Fitting a nanobody to a halobacterial Mrr domain protein

How do you grip a surface where oily side chains sit among acidic ones? A binder must cover the first kind without stranding the second away from water. That is the problem posed by this site, a stretch of strands, loops and helix on a type IV restriction endonuclease Mrr domain-containing protein from Halobacteria. Every structure and binding outcome here is a computer prediction, and none has been measured.

Target sequence: MSTQAKAGEMLVGAYHKFIGDCDFVTYQKTSLDTQTEVDVVGVDLDGEQEIYACEVVTHLGGMGYGSYQENRDRLERKFKRAEKLVTTEYDTAGTYTFQLWSLNTPKGLVTPLSELADEFEDDTGYELELVMNDDYTERIQDLRDLASSKNAQTNDLAFRFLQIFENLS

Starting nanobody: EVQLVESGGGLVQAGESLRLSCAASGSTSSIIIYGWYRQPPGKQREGVAAIKSNGGTFYAESVKGRFAISKANAKNTVYLQMNSLRPEDTAVYYCKVWEIDGSYWGQGTQVTVSS

Predicted structure:
């Protein structure tokens, strides 16, 4: 059902923890006020205090999600609610960055999502970063490279799993 | 300059509780965030919890619901209440404070949780 989404959330969380140097990562952040769930929240307390609010999908635009317009509208609503949630919960942060992480995004959605990201930034003043397809793969490859070179153990399950996999040969 | 002194570490059994304290002294009026980090044996230092001057809190997922950070503004002291301790919570626990232009670390206090 949603097993891949949970695994994908842990992978994105490990990216923020180990590549992004976030001090804290929270999964499935909810608020009664917004009646929404943000898949991953990364918190970097150094410098300007940055908050990353991430939506994570493995396959965008699949059979259960309707048309490209319906997918775009659903994501717009999710990011509008995420913006309210994180700016309320983390009201003294210096900056907020919103992210879509999608392993597989159909070409027909790329332009509508780029337009959504522009509109979101115009409306809120915050970046909506699209980490899709090759961008997703490149960032996860950076995480894999780190896991391959880093021998120290960690309590992060996803990063530890990558360390084990990268040492199989 | 800010000086940090941690206390409250020790040896406990799994399932028990400990409360760590970190007293800040010196130029403390510029502190905007207090936090706790830990370094388990043979592992990298990791964030545990933080609290902002306005009371907002952050927690590592592994400690959420078990640990609670709080502060006493009048004493310039931050606390970490650690409940339902597990052997994997064994670590040196460090206090850290943030100012606008930098941060300061304590020297650490050992917490050992035996099974």

Numbering runs sequentially along each chain, without an antibody scheme. Changes are always in the binder, and each trial modifies the running best, initially the starting nanobody.

Trial 1. Problem: Binder Ala50 rests on target Phe24, and binder Phe58 on target Phe24, Val43, Leu45 and Tyr90. If A50V and F58T were adopted, would they be worth keeping for predicted binding? Solution: No, it declines sharply, and both are dropped. No reliable pose emerges. Valine may crowd Phe24, or threonine may cover too little of the oily patch.

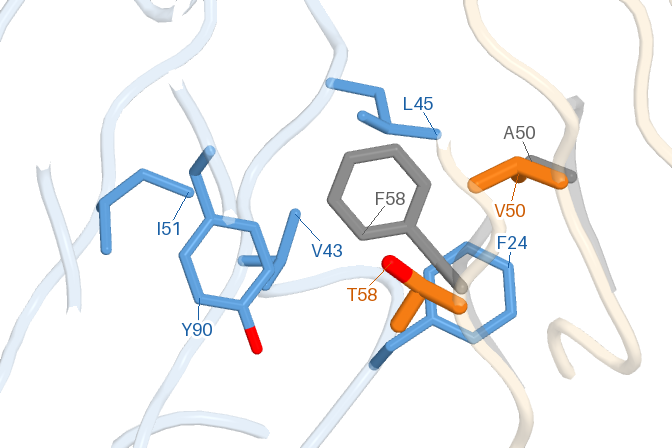
A50V and F58T, overlaid on the earlier pose near target Phe24, Val43, Leu45 and Tyr90, with old side chains gray, new ones orange and target residues blue. These views use one predicted model apiece and draw its polar contacts as dashes; the text follows the consensus of the predictions, so the two can differ.

Trial 2. Problem: Binder Lys52 grazes target Gln49, Tyr90, Asp91 and Thr92, while binder Trp98 lies against target Leu45 and hydrogen-bonds to Asp46. Could K52F with W98F give a tighter predicted hold? Solution: Yes, a tighter hold, and this becomes the running best. The pose shifts, Phe52 settles against target Ile51, Tyr90 and Asp91, and Phe98 keeps only Leu45. A ring probably suits this partly oily spot better than lysine, though the changes share the credit.

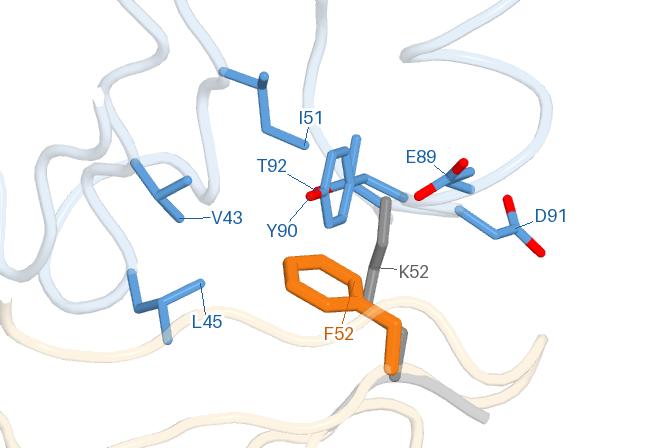
K52F, with the old binder overlaid on the new pose, near target Ile51, Tyr90 and Asp91.

Trial 3. Problem: Binder Phe98 touches target Leu45, and binder Ile100 touches target Ala93. Is predicted binding diminished in the variant with F98D and I100L? Solution: Yes, greatly diminished, so neither stays. Asp98 only brushes target Leu45 and Gln49, and Leu100 finds no lasting partner. A carboxylate is plausibly a poor neighbor for Leu45 and the acidic Asp46 beside it.

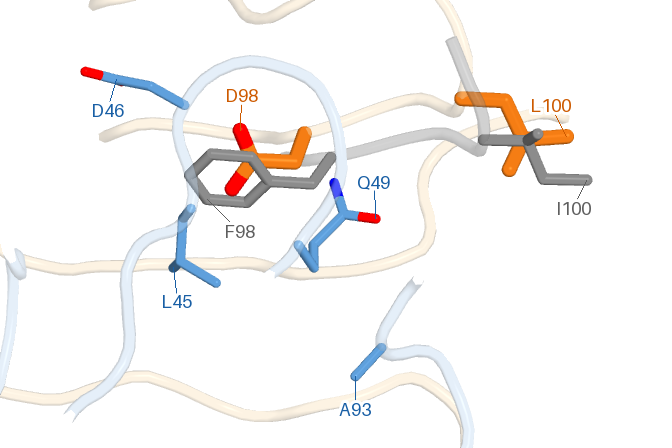
F98D and I100L near target Leu45, Asp46, Gln49 and Ala93.

Trial 4. Problem: Binder Ile33 contacts target Leu45, and binder Phe58 now covers target Phe24, Thr26, Val41, Val43 and Tyr90. Do I33Q and F58Y leave the modelled target bound more firmly than the running best does? Solution: No, less firmly, and both are discarded. Gln33 adds hydrogen bonds to target Gln49 and the Asp91 backbone, and Tyr58 to the backbone of target Val25 and Thr26. Backbone bonds to target Glu89 and Gln49 vanish elsewhere, however. The new bonds may not repay the cost of burying polar groups.

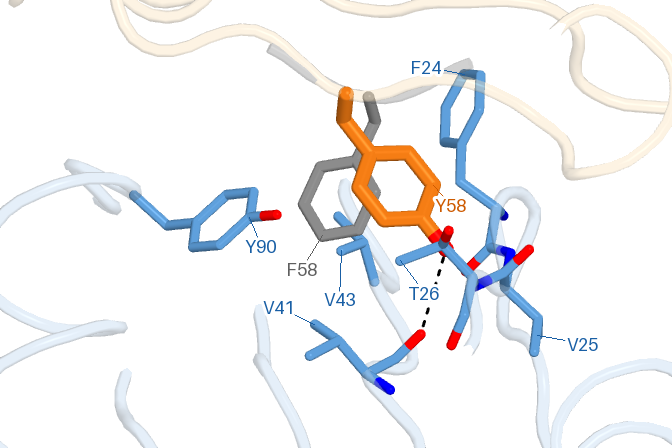
F58Y near target Phe24, Val25, Thr26 and Tyr90.

Trial 5. Problem: Binder Tyr59 skims target Val25, and binder Lys96 forms a salt bridge with target Asp46. Would you rate Y59A with K96H as positive, negative or null for predicted affinity? Solution: Strongly negative, most likely, so the running best stands. Ala59 skims target Thr26, and His96 makes no stable contact. Giving up the salt bridge with nothing in return may be the cost, though alanine could contribute.

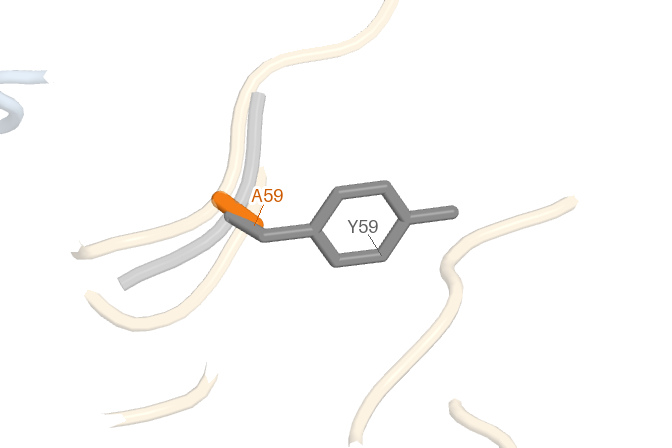
Y59A, with no target residue close enough to be drawn.

Trial 6. Problem: Binder Ile33 sits against target Leu45, and binder Ala50 against target Phe24. Would I33K and A50S be worth keeping for predicted binding? Solution: No, it falls steeply, and they are left behind. With no trustworthy pose, there are no contacts to read. Both put polar groups beside hydrophobic target residues, a plausible source of trouble.

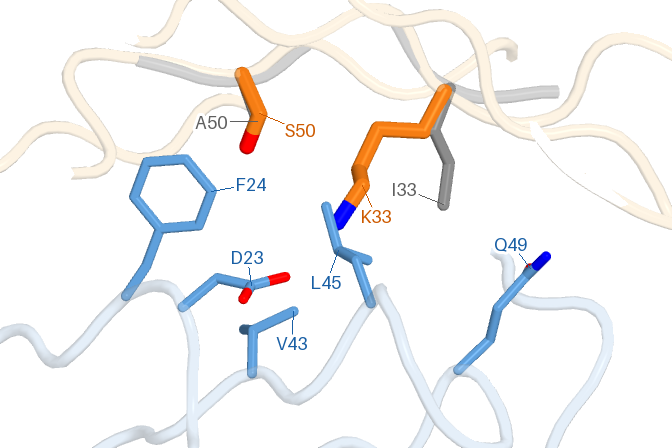
I33K and A50S, overlaid on the earlier pose near target Phe24 and Leu45.

Trial 7. Problem: Binder Ser53 hardly reaches target Asp91, while binder Phe58 occupies the patch around target Phe24 and Val43. Could S53I with F58W tighten the modelled hold? Solution: No, it is much looser, and neither is kept. Ile53 has no steady partner, Trp58 misses target Val41, and binder Phe52 loses target Ile51 and Asp91. The larger ring may displace the neighboring loop, although isoleucine could also distort it.

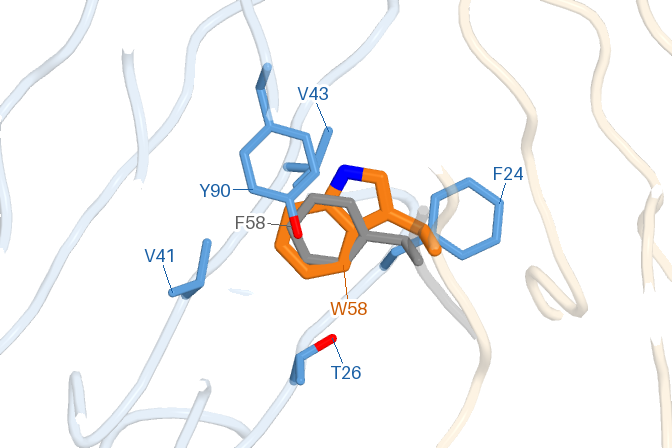
F58W near target Phe24, Thr26, Val41, Val43 and Tyr90.

Trial 8. Problem: Binder Phe52 meets target Ile51, Tyr90 and Asp91, and binder Phe98 meets target Leu45. Is predicted binding diminished with F52Y and F98I? Solution: Yes, diminished, so both phenylalanines remain. Ile98 reaches target Leu45 and Gln49, but Tyr52 trades target Ile51 and Asp91 for Thr92 while keeping Tyr90. Its hydroxyl may be unwelcome near Ile51, though the effect of Ile98 cannot be separated.

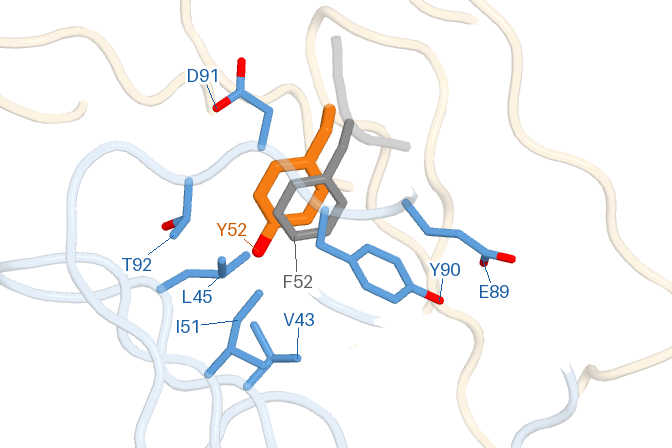
F52Y near target Ile51, Tyr90, Asp91 and Thr92.

Trial 9. Problem: Binder Asn54 hydrogen-bonds to the backbone of target Thr88 and leans on Glu89 and Asp91, while binder Ile100 touches target Ala93. I'm curious whether you expect N54S and I100T to leave the target bound more firmly. Solution: Yes, more firmly in the prediction, giving a new running best. Ser54 hydrogen-bonds to the backbone of target Glu89 and to both backbone and side chain of Asp91. Thr100 still touches Ala93. A short hydroxyl side chain seems to nestle into this acidic turn, though it was not tried alone.

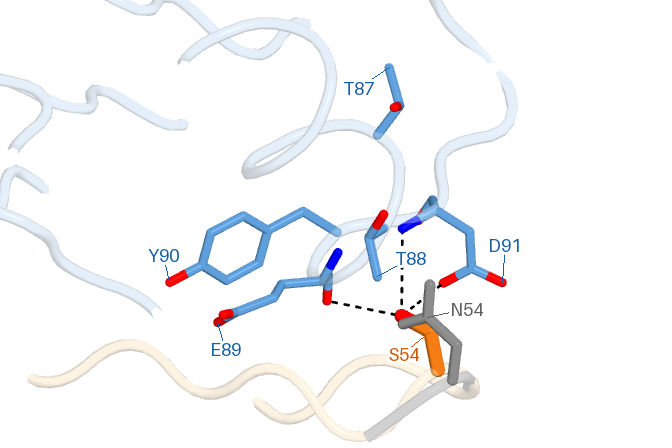
N54S near target Thr88, Glu89 and Asp91.

Trial 10. Problem: Binder Phe58 covers target Phe24, Thr26, Val41, Val43 and Tyr90, and the backbone of binder Glu99 hydrogen-bonds to target Gln49. Rate F58I with E99F as positive, negative or null for predicted affinity. Solution: Positive, most likely, and both join the running best. Ile58 keeps all those partners except Val41, binder Tyr37 gains target Phe24, and Phe99 has no persistent contact. A compact hydrophobe may seat better, or removing a negative charge may help against this acidic target.

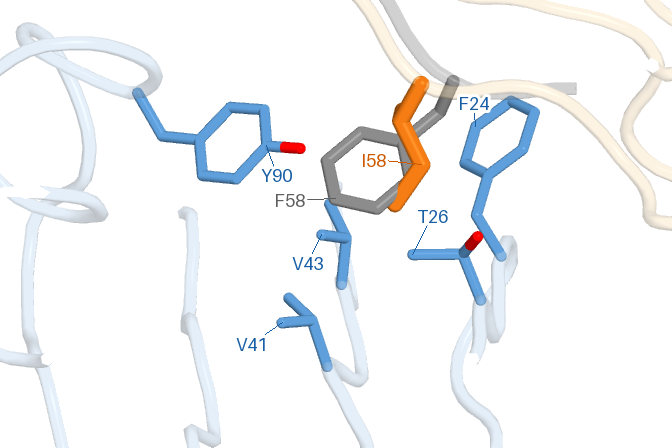
F58I near target Phe24, Thr26, Val43 and Tyr90.

Trial 11. Problem: Binder Phe52 now contacts target Leu45, Ile51 and Tyr90, and binder Phe98 contacts target Leu45. If F52W and F98Y were adopted, would predicted binding benefit? Solution: Not especially; it barely changes, and the running best stays. Trp52 lies on target Val43, Tyr90 and Thr92, and Tyr98 retains Leu45. One set of aromatic contacts apparently substitutes for another.

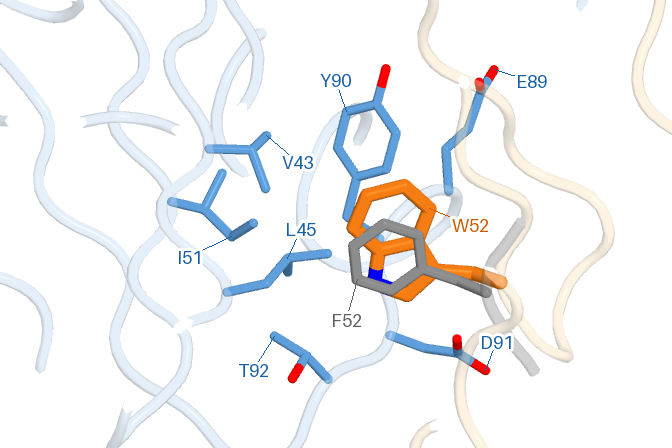
F52W near target Val43, Leu45, Ile51, Tyr90 and Thr92.

Trial 12. Problem: Binder Gly56 lightly touches target Glu89 and Tyr90, and the backbone of binder Thr57 hydrogen-bonds to that tyrosine. Could G56Y with T57Y give a tighter predicted hold? Solution: No, a looser hold, so both are set aside. Tyr56 rests on target Glu89, but Tyr57 only grazes Tyr90, and binder Ser54 loses its bond to target Thr88. The added bulk probably disturbs the loop's close fit.

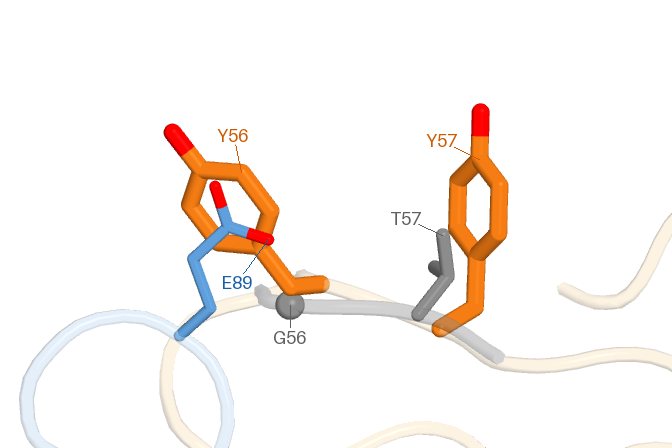
G56Y and T57Y near target Glu89.

Trial 13. Problem: Binder Phe52 lies against target Leu45, Ile51 and Tyr90, and binder Ser54 hydrogen-bonds to target Thr88, Glu89 and Asp91. Is predicted binding diminished by F52L with S54Y? Solution: Yes, severely, and neither carries forward. Leu52 touches only target Tyr90 and Thr92, while Tyr54 leans on target Asp91 without any of serine's bonds. The loop seems to lose its oily and polar anchors together.

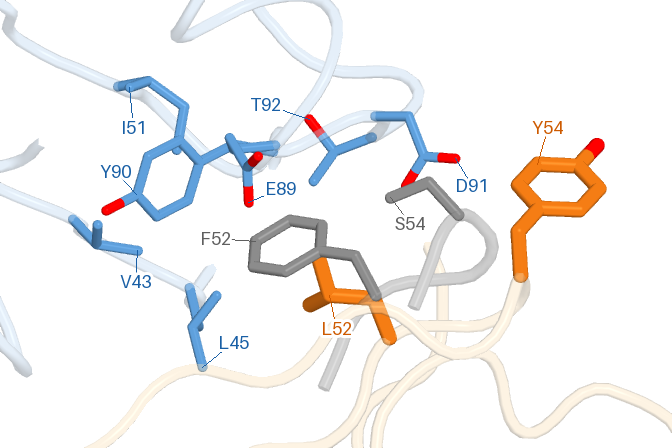
F52L and S54Y near target Leu45, Ile51, Tyr90 and Asp91.

Trial 14. Problem: Binder Thr57 bonds through its backbone to target Tyr90, and binder Tyr59 brushes target Phe24 and Val25. Do T57V and Y59R leave the modelled target bound more firmly? Solution: No, about as firmly, so they are not adopted. Val57 preserves the backbone bond, and Arg59 merely brushes target Phe24, Val25 and Thr26. Threonine's hydroxyl appears dispensable, and position 59 peripheral.

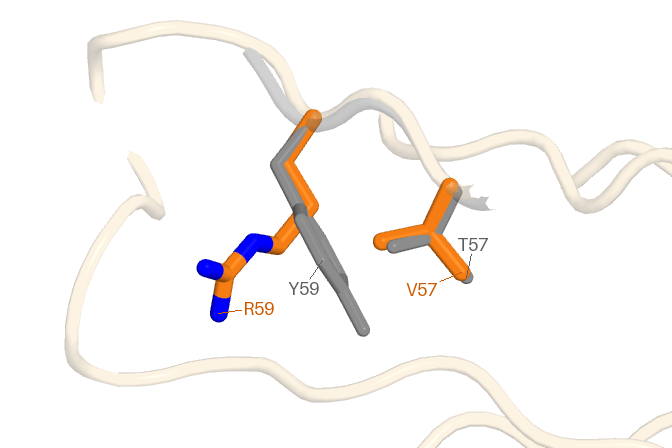
T57V and Y59R, with no target residue close enough to be drawn.

Trial 15. Problem: Binder Ile32 touches target Thr92 and bonds to it through its backbone, while binder Tyr59 skims target Phe24 and Val25. How would you rate I32V with Y59D for predicted affinity? Solution: Null, most likely, leaving the running best in place. Val32 still touches Thr92, without the bond, and Asp59 skims Phe24. Position 59 accepts either charge, presumably because it is scarcely buried.

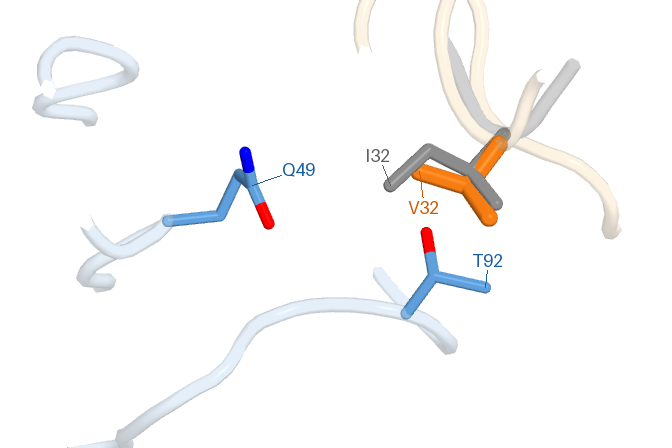
I32V near target Gln49 and Thr92.

Trial 16. Problem: Binder Lys96 pairs with target Asp46, and binder Phe98 covers target Leu45. Would K96W and F98R be worth keeping for predicted binding? Solution: Not especially; it hardly moves, and they are not kept. Trp96 takes over Leu45, while Arg98 touches target Gln49 and hydrogen-bonds to the Gly47 backbone. The positions seem to swap roles, preserving a ring and a positive charge even without the salt bridge.

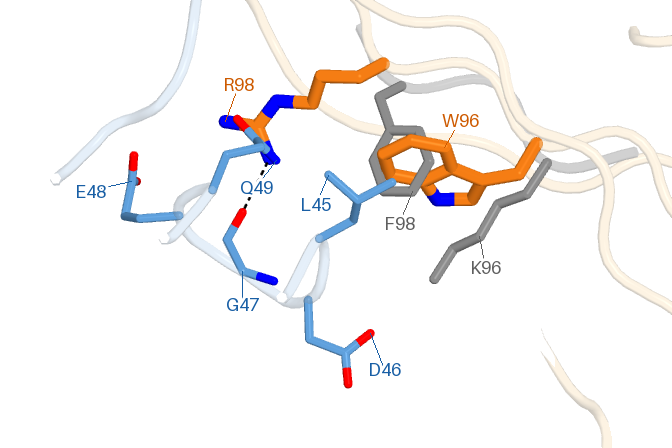
K96W and F98R near target Leu45, Asp46, Gly47 and Gln49.

Trial 17. Problem: Binder Phe52 rests on target Leu45, Ile51 and Tyr90, and binder Gly56 just reaches target Glu89 and Tyr90. Could F52L with G56I tighten the modelled hold? Solution: No, the hold loosens, and both are dropped. Leu52 only grazes target Leu45 and Thr92. Ile56 presses on target Glu89 and Asp91, and binder Ser54 loses its bonds to target Thr88 and Glu89. Leucine may underfill its space while isoleucine crowds the turn.

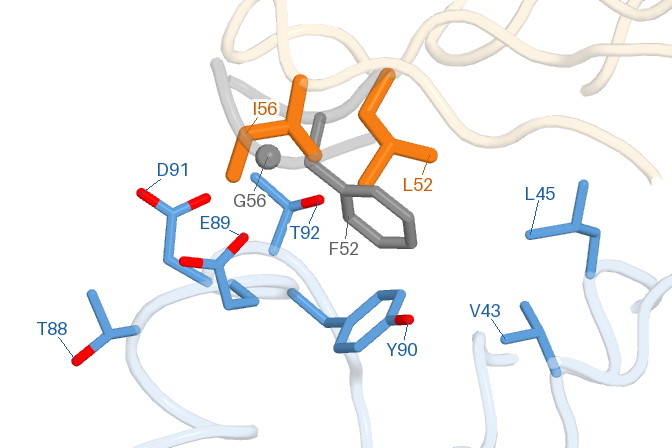
F52L and G56I near target Leu45, Glu89, Tyr90 and Asp91.

The overall best is the design from trial 10, carrying K52F, N54S, F58I, W98F, E99F and I100T. It is predicted to bind far better than the starting nanobody, with a confidently modelled interface.

Final nanobody: EVQLVESGGGLVQAGESLRLSCAASGSTSSIIIYGWYRQPPGKQREGVAAIFSSGGTIYAESVKGRFAISKANAKNTVYLQMNSLRPEDTAVYYCKVFFTDGSYWGQGTQVTVSS

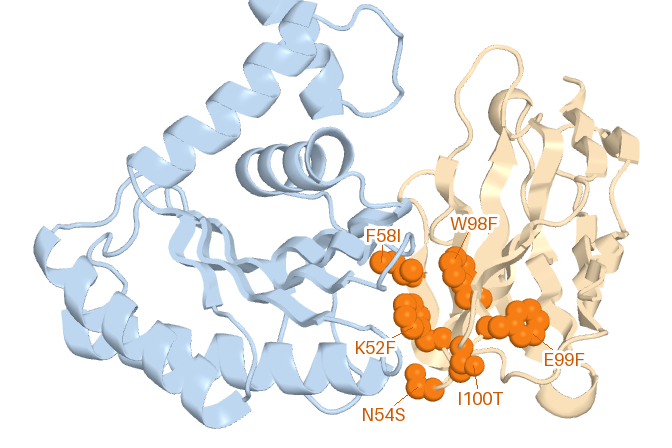
The final complex, with the target pale blue, the binder pale orange and the side chains that differ from the start as orange spheres.

What, then, does this target want? Because changes came in pairs, the lessons for single positions are inferences. The predictions favor hydrophobic cover for target Phe24, Val43, Leu45, Ile51 and Tyr90. In the binder, that means phenylalanine or tryptophan at 52, a compact isoleucine at 58, and Ile33 and Ala50 left in place. They also favor a ring on target Leu45 with a positive charge nearby, supplied by binder Phe98 and Lys96 or equally by Trp96 and Arg98.

Along target Thr88 to Asp91, the predictions favor a close-fitting binder loop, with serine at 54, glycine at 56 and a modest side chain at 57 that lets its backbone bond to target Tyr90. Binder Tyr37, Glu61 and Lys64 add hydrogen bonds to target Asp23 and Thr26, while position 59 tolerates variety. The changes to avoid are those seen only in variants with weaker predicted binding: bulk at 53, 54, 56 or 57, leucine or tyrosine at 52, polar groups at 33, 50 or 58, tryptophan at 58, histidine at 96 and an acid at 98.